The target is a lipid/polyisoprenoid-binding YceI-like domain-containing protein from Actinomycetota.

Target sequence: MTVAAFSVVPARSQVRIEARSNVHPIHLRADGLEGEVEVEAGPDGRPELATAAPRGRLSLRVERLRGGNPLEDVELQRQVDGARFPTIEGVLSAVEPLPGAASCYRLRGVVDFRGVARACAGEVALEEDGEGLRLRGEAVFDIRDFGMEPPRVLLLRVEPEVRVTVDLVLEPRP

Starting minibinder sequence: DDELERLLDGLERIHERLEEAFEEAFPGEDDFDEDLFEDDDGNLVLHVRAEDGDEEFFAFSPEEDRVLRRVLEALQ

All structures are predictions, and every change in binding is a computer model's assessment of those structures, not a measurement.

The first step replaces binder Leu4 with Glu, and computed binding goes down. Leu4, in the first helix, rests against target Pro70, Leu71 and Val74, and with Glu there the binder cannot be placed reliably. A charged carboxylate is probably a poor match for this nonpolar patch. The starting design remains the running best.

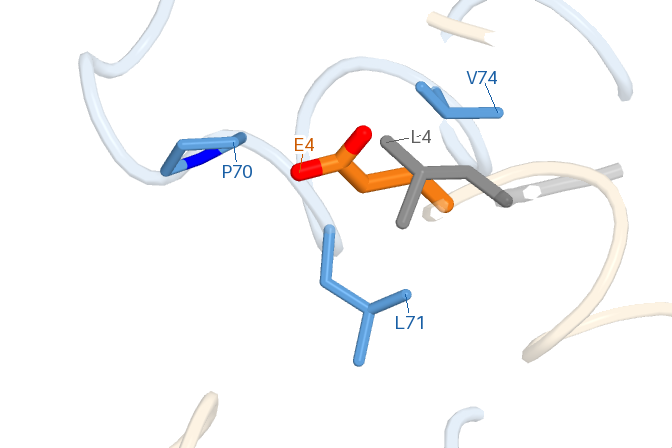
Binder Leu4 to Glu beside target Pro70, Leu71 and Val74, with the old side chain in gray, the new one in orange and target residues in blue. Here and below, any dashes link polar atoms that lie close in one sampled model; the description keeps to bonds found in a majority of the models.

Changing binder Glu16 to Asp leaves predicted affinity about the same. Neither acid makes a lasting target contact from this first-helix position. Elsewhere, target Leu154 trades a contact with binder Leu68 for one with binder Leu75. The replacement is not kept.

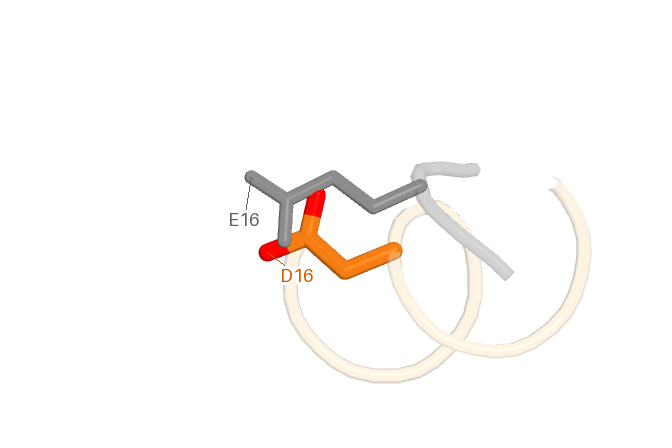
Binder Glu16 to Asp, with no target residue near enough to draw.

With binder Leu11 to Pro and Leu75 to Met together, predicted affinity falls sharply. Leu11 lies against target Val153 and Leu154, while Leu75, in the second helix, meets target Leu71, Glu72 and Val153. The variant has no dependable bound arrangement. Proline may disrupt the first helix as well as remove a hydrophobic contact, but its effect cannot be separated from that of Met. Both are dropped.

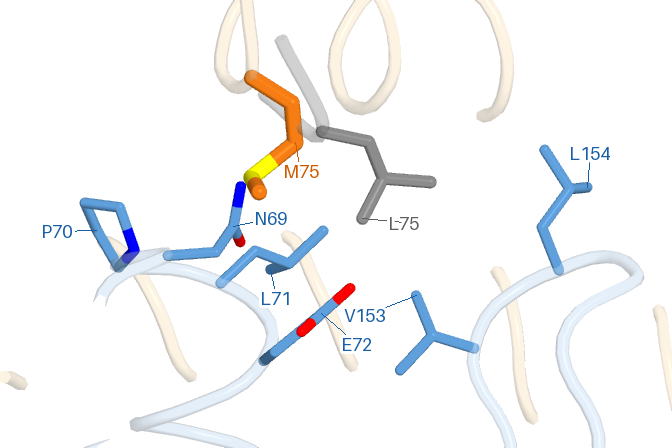
Binder Leu75 to Met, overlaid on the earlier design's pose, with target Asn69, Pro70, Leu71, Glu72, Val153 and Leu154.

The next step combines binder Glu5 to Gln, Leu8 to Ile and Leu72 to Asn, and computed binding goes down steeply. In the running best, Glu5 touches target Val74 and forms a salt bridge with target Arg78. Leu8 sits among target Leu71, Val74, Glu75 and Arg78, and Leu72 contacts target Leu154. The variant's position on the target is uncertain. Lost charge, altered branching and a smaller hydrophobic surface could each contribute, and none of the replacements is retained.

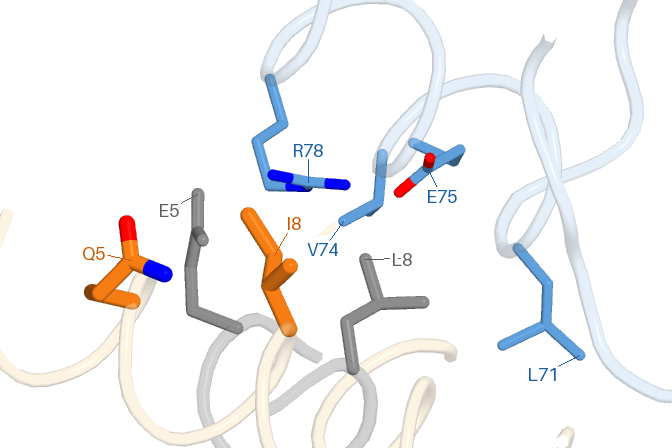
Binder Leu8 to Ile and Glu5 to Gln, with target Leu71, Val74, Glu75 and Arg78.

When binder Leu4 changes to His, Leu8 to Ile and Glu12 to Leu, predicted affinity falls by a large margin. The original leucines cover the target helix around Leu71 and Val74, and Glu12 pairs with target Arg78. No trustworthy complex emerges, possibly because nonpolar packing and a charge pair are disturbed at once. Ile8 is shared with the previous step but is isolated in neither. The running best is unchanged.

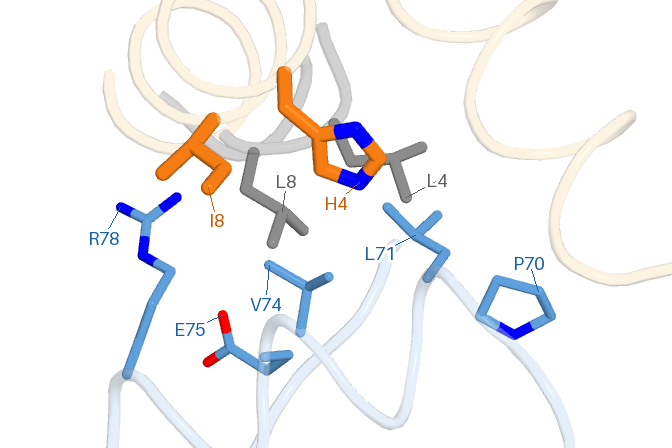
Binder Leu8 to Ile and Leu4 to His, overlaid on the earlier design's pose, with target Pro70, Leu71, Val74, Glu75 and Arg78.

Binder Phe22 to Tyr and Leu72 to Gln come next, and computed binding goes up. Neither aromatic residue at position 22 keeps a target contact, and Gln72 only grazes target Leu154, against which Leu72 had packed. These contacts do not explain the gain, though they show that position 72 can be polar. Both replacements enter the running best.

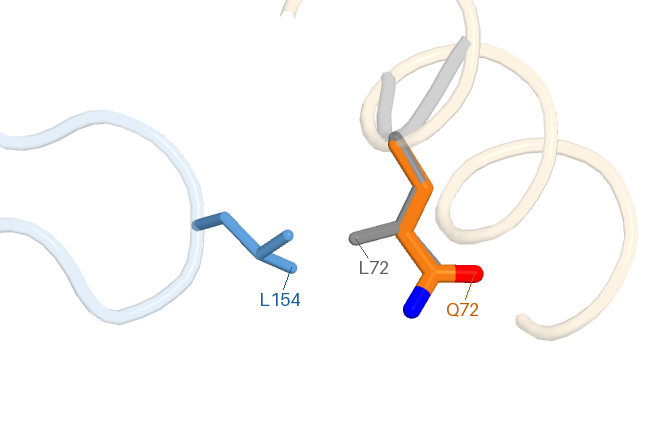
Binder Leu72 to Gln beside target Leu154.

Predicted affinity holds roughly steady with binder Glu5 to Val and His15 to Arg. Val5 gives up the salt bridge to target Arg78 and only brushes that residue and target Val74. In the running best, His15 lies along target Arg152, Val153 and Leu154 and hydrogen-bonds to the Leu154 backbone. Arg15 keeps only the Arg152 contact, bringing like charges together. The contacts alone would suggest a loss, so they leave this outcome unexplained. The pair is not adopted.

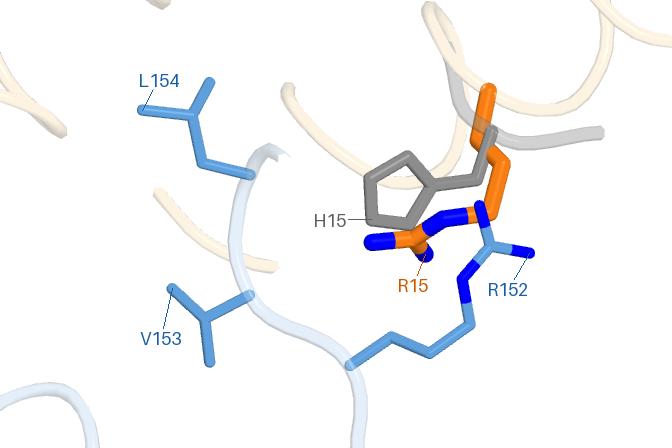
Binder His15 to Arg, with target Arg152, Val153 and Leu154.

After binder Leu4 to Phe, Glu19 to Asp and Leu68 to Val, predicted affinity rises. Phe4 presents a larger nonpolar surface to the same target residues, Pro70, Leu71 and Val74. Asp19 forms a salt bridge with target Arg152, whereas Glu19 had no stable partner on the target. Val68 settles against target Leu154, which Leu68 only skims in the running best. Meanwhile, binder His15 stops packing against target Leu154, and binder Leu46 loses contact with target Leu155. The new packing and charge pair plausibly outweigh these losses, although no single replacement can be credited. All three are carried forward.

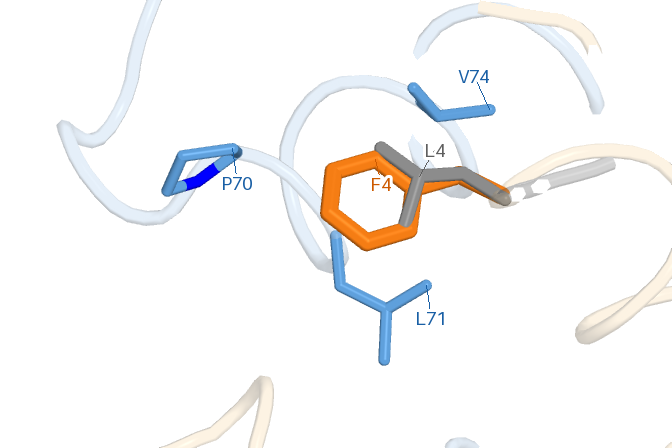
Binder Leu4 to Phe, with target Pro70, Leu71 and Val74.

Pairing binder His15 to Arg with Glu34 to Asp makes computed binding go down greatly. Arg15 exchanges the histidine's contacts for a salt bridge with target Glu75 and a hydrogen bond to the backbone of target Arg152, and it approaches the positive charge of target Arg78. Binder Glu5 loses its Arg78 bridge and its contact with target Val74, and binder Leu8 leaves target Leu71. Binder Leu46 and Leu75 gain contacts with target Leu155 and Leu156, respectively. On the first strand, Asp34 preserves the glutamate's contact with target Leu155 and its salt bridge with target Arg157. Disturbance of the first helix may account for the drop, but Arg15 was tolerated earlier alongside Val5, so the surrounding sequence or the shorter acid may matter. Neither replacement is kept.

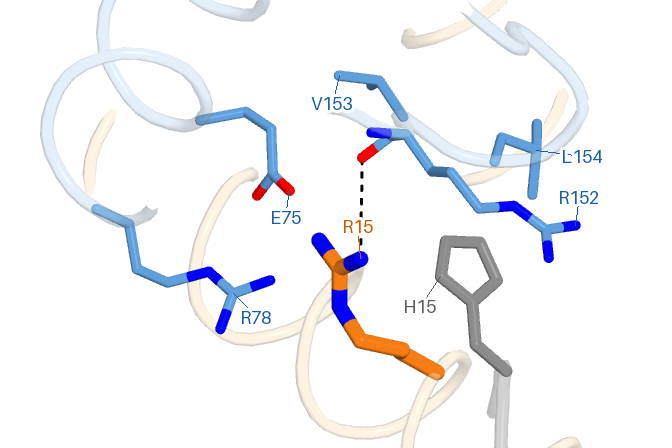
Binder His15 to Arg, with target Glu75, Arg78, Arg152, Val153 and Leu154.

The following step introduces binder Glu12 to Pro and Val71 to Ser, and predicted affinity falls steeply. Glu12 bridges to target Arg78, while binder Val71 contacts both Leu71 on the target helix and Leu154 on the target loop. The model finds no convincing placement for the variant. A proline within a helix and a small polar group between leucines are both plausible causes. The running best stands.

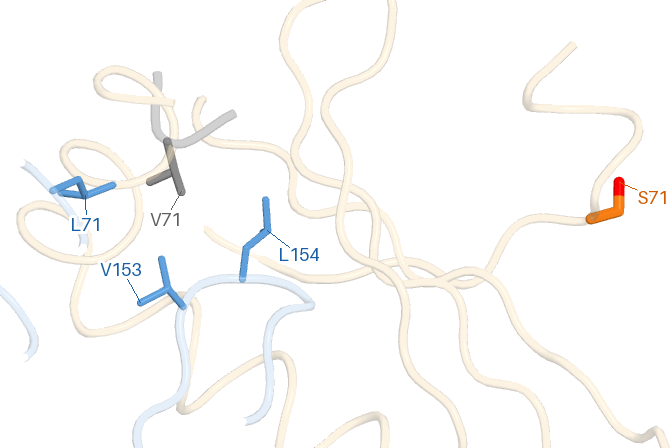
Binder Val71 to Ser, overlaid on the earlier design's pose, with target Leu71, Val153 and Leu154.

With binder Asp19 to Ala, Leu36 to Phe and Leu75 to Lys, computed binding goes far down. Ala cannot maintain the salt bridge to target Arg152. Phe adds bulk where Leu36 lightly meets target Leu154 and Leu155, and Lys puts a charge where Leu75 lies against target Leu71, Glu72 and Val153. Any of these may be costly, but the variant's pose is too uncertain to show new contacts. All three are discarded.

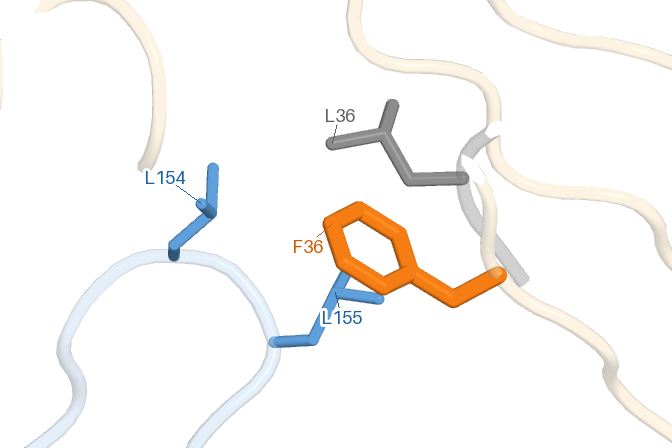
Binder Leu36 to Phe, overlaid on the earlier design's pose, with target Leu154 and Leu155.

Binder Gly10 to Ala is tested alone, and predicted affinity rises. Neither residue makes a persistent target contact, so the benefit is probably indirect. Alanine favors helical structure more than glycine does and may steady the first helix, which carries binder Leu8, Leu11 and Glu12. Ala10 joins the running best.

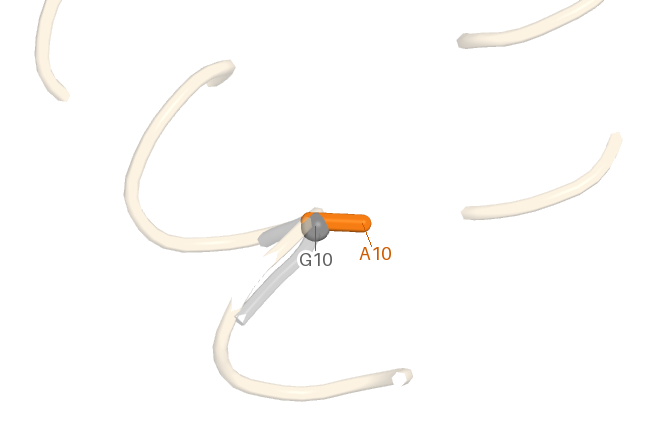
Binder Gly10 to Ala, with no target residue within drawing range.

On changing binder Phe4 to Tyr and Leu75 to Lys, computed binding goes down sharply. Phe4 covers target Pro70, Leu71 and Val74, and Leu75 spans target Leu71, Glu72 and Val153. The variant does not dock with any certainty. Both replacements add polar groups around target Leu71, where burying them is likely unfavorable. Lys75 has now accompanied two large losses despite the nearby negative charge of target Glu72, though never on its own. The pair is set aside.

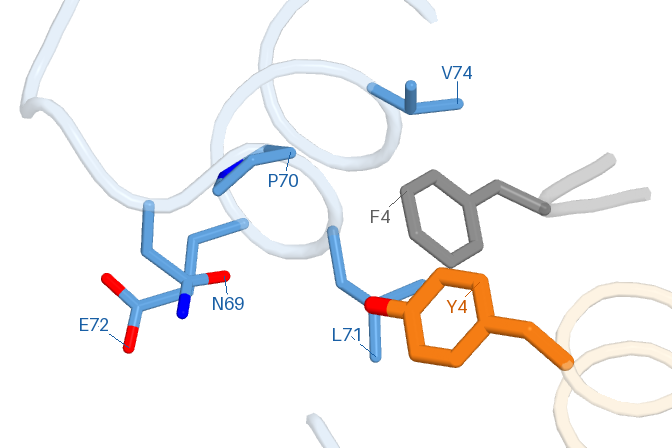
Binder Phe4 to Tyr, overlaid on the earlier design's pose, with target Asn69, Pro70, Leu71, Glu72 and Val74.

With the single replacement of binder Glu34 to Leu, predicted affinity falls greatly. Leu34 still contacts target Leu155 but cannot form the salt bridge with target Arg157. This suggests that the charge pair is an important anchor for the strand and that nonpolar contact does not substitute for it. Glu34 stays.

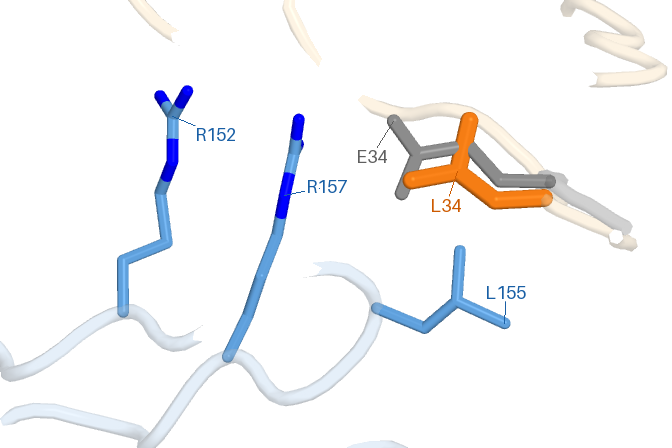
Binder Glu34 to Leu, with target Arg152, Leu155 and Arg157.

When binder Ala74 changes to Gln, computed binding goes down. Both residues make a backbone hydrogen bond with target Asn69 and rest against target Leu71. That leucine, however, loses its contact with binder Leu75 and gains one with binder Leu7. The longer side chain may unsettle packing at the end of the second helix, and Ala74 is retained.

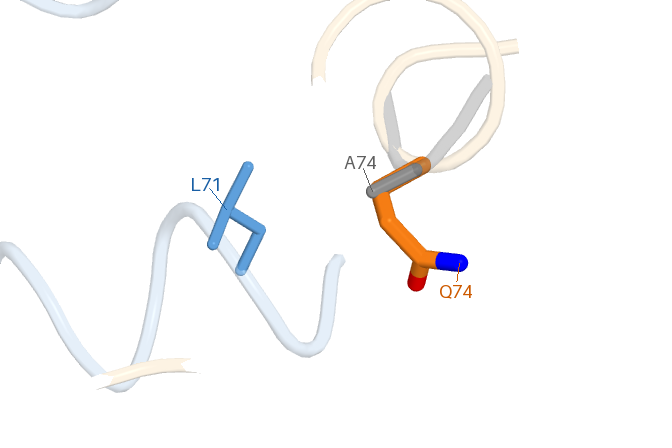
Binder Ala74 to Gln beside target Leu71.

The best design overall is the one produced by the Gly10 to Ala step. It also carries Leu4 to Phe, Glu19 to Asp, Phe22 to Tyr, Leu68 to Val and Leu72 to Gln. Its predicted affinity is far above that of the starting design, and its interface is modelled with confidence.

Final sequence: DDEFERLLDALERIHERLDEAYEEAFPGEDDFDEDLFEDDDGNLVLHVRAEDGDEEFFAFSPEEDRVVRRVQEALQ

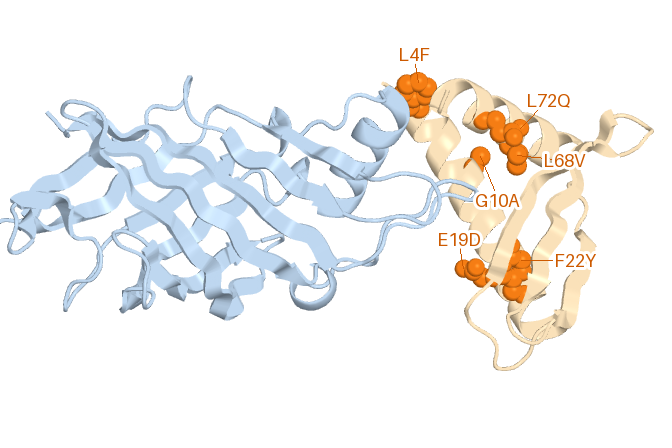
The whole final complex, with the target in pale blue, the binder in pale orange and side chains that differ from the start as orange spheres.

The predictions favor a binder with a hydrophobic center spanning the target helix at Pro70, Leu71 and Val74 and the target loop from Val153 to Leu155. Binder Phe4, Leu8 and the small Ala74 cover the helix, Leu11, Leu36 and Val68 meet the loop, and Val71 and Leu75 touch both. Binder His15 adds a hydrogen bond to the loop backbone. Around this center, binder acids face target arginines: Glu5, Asp9 and Glu12 pair with Arg78, Asp19 with Arg152, and Glu34 with Arg157.

Single replacements give the clearest support for a nonpolar side chain at binder position 4, an acid at 34, Ala over Gly at 10 and Ala over Gln at 74. Position 16 accepts either acid, and position 72 accepts Gln. Combined replacements argue, less directly, against proline in the first helix, Ile at position 8, and polar or charged side chains at binder positions 71 and 75.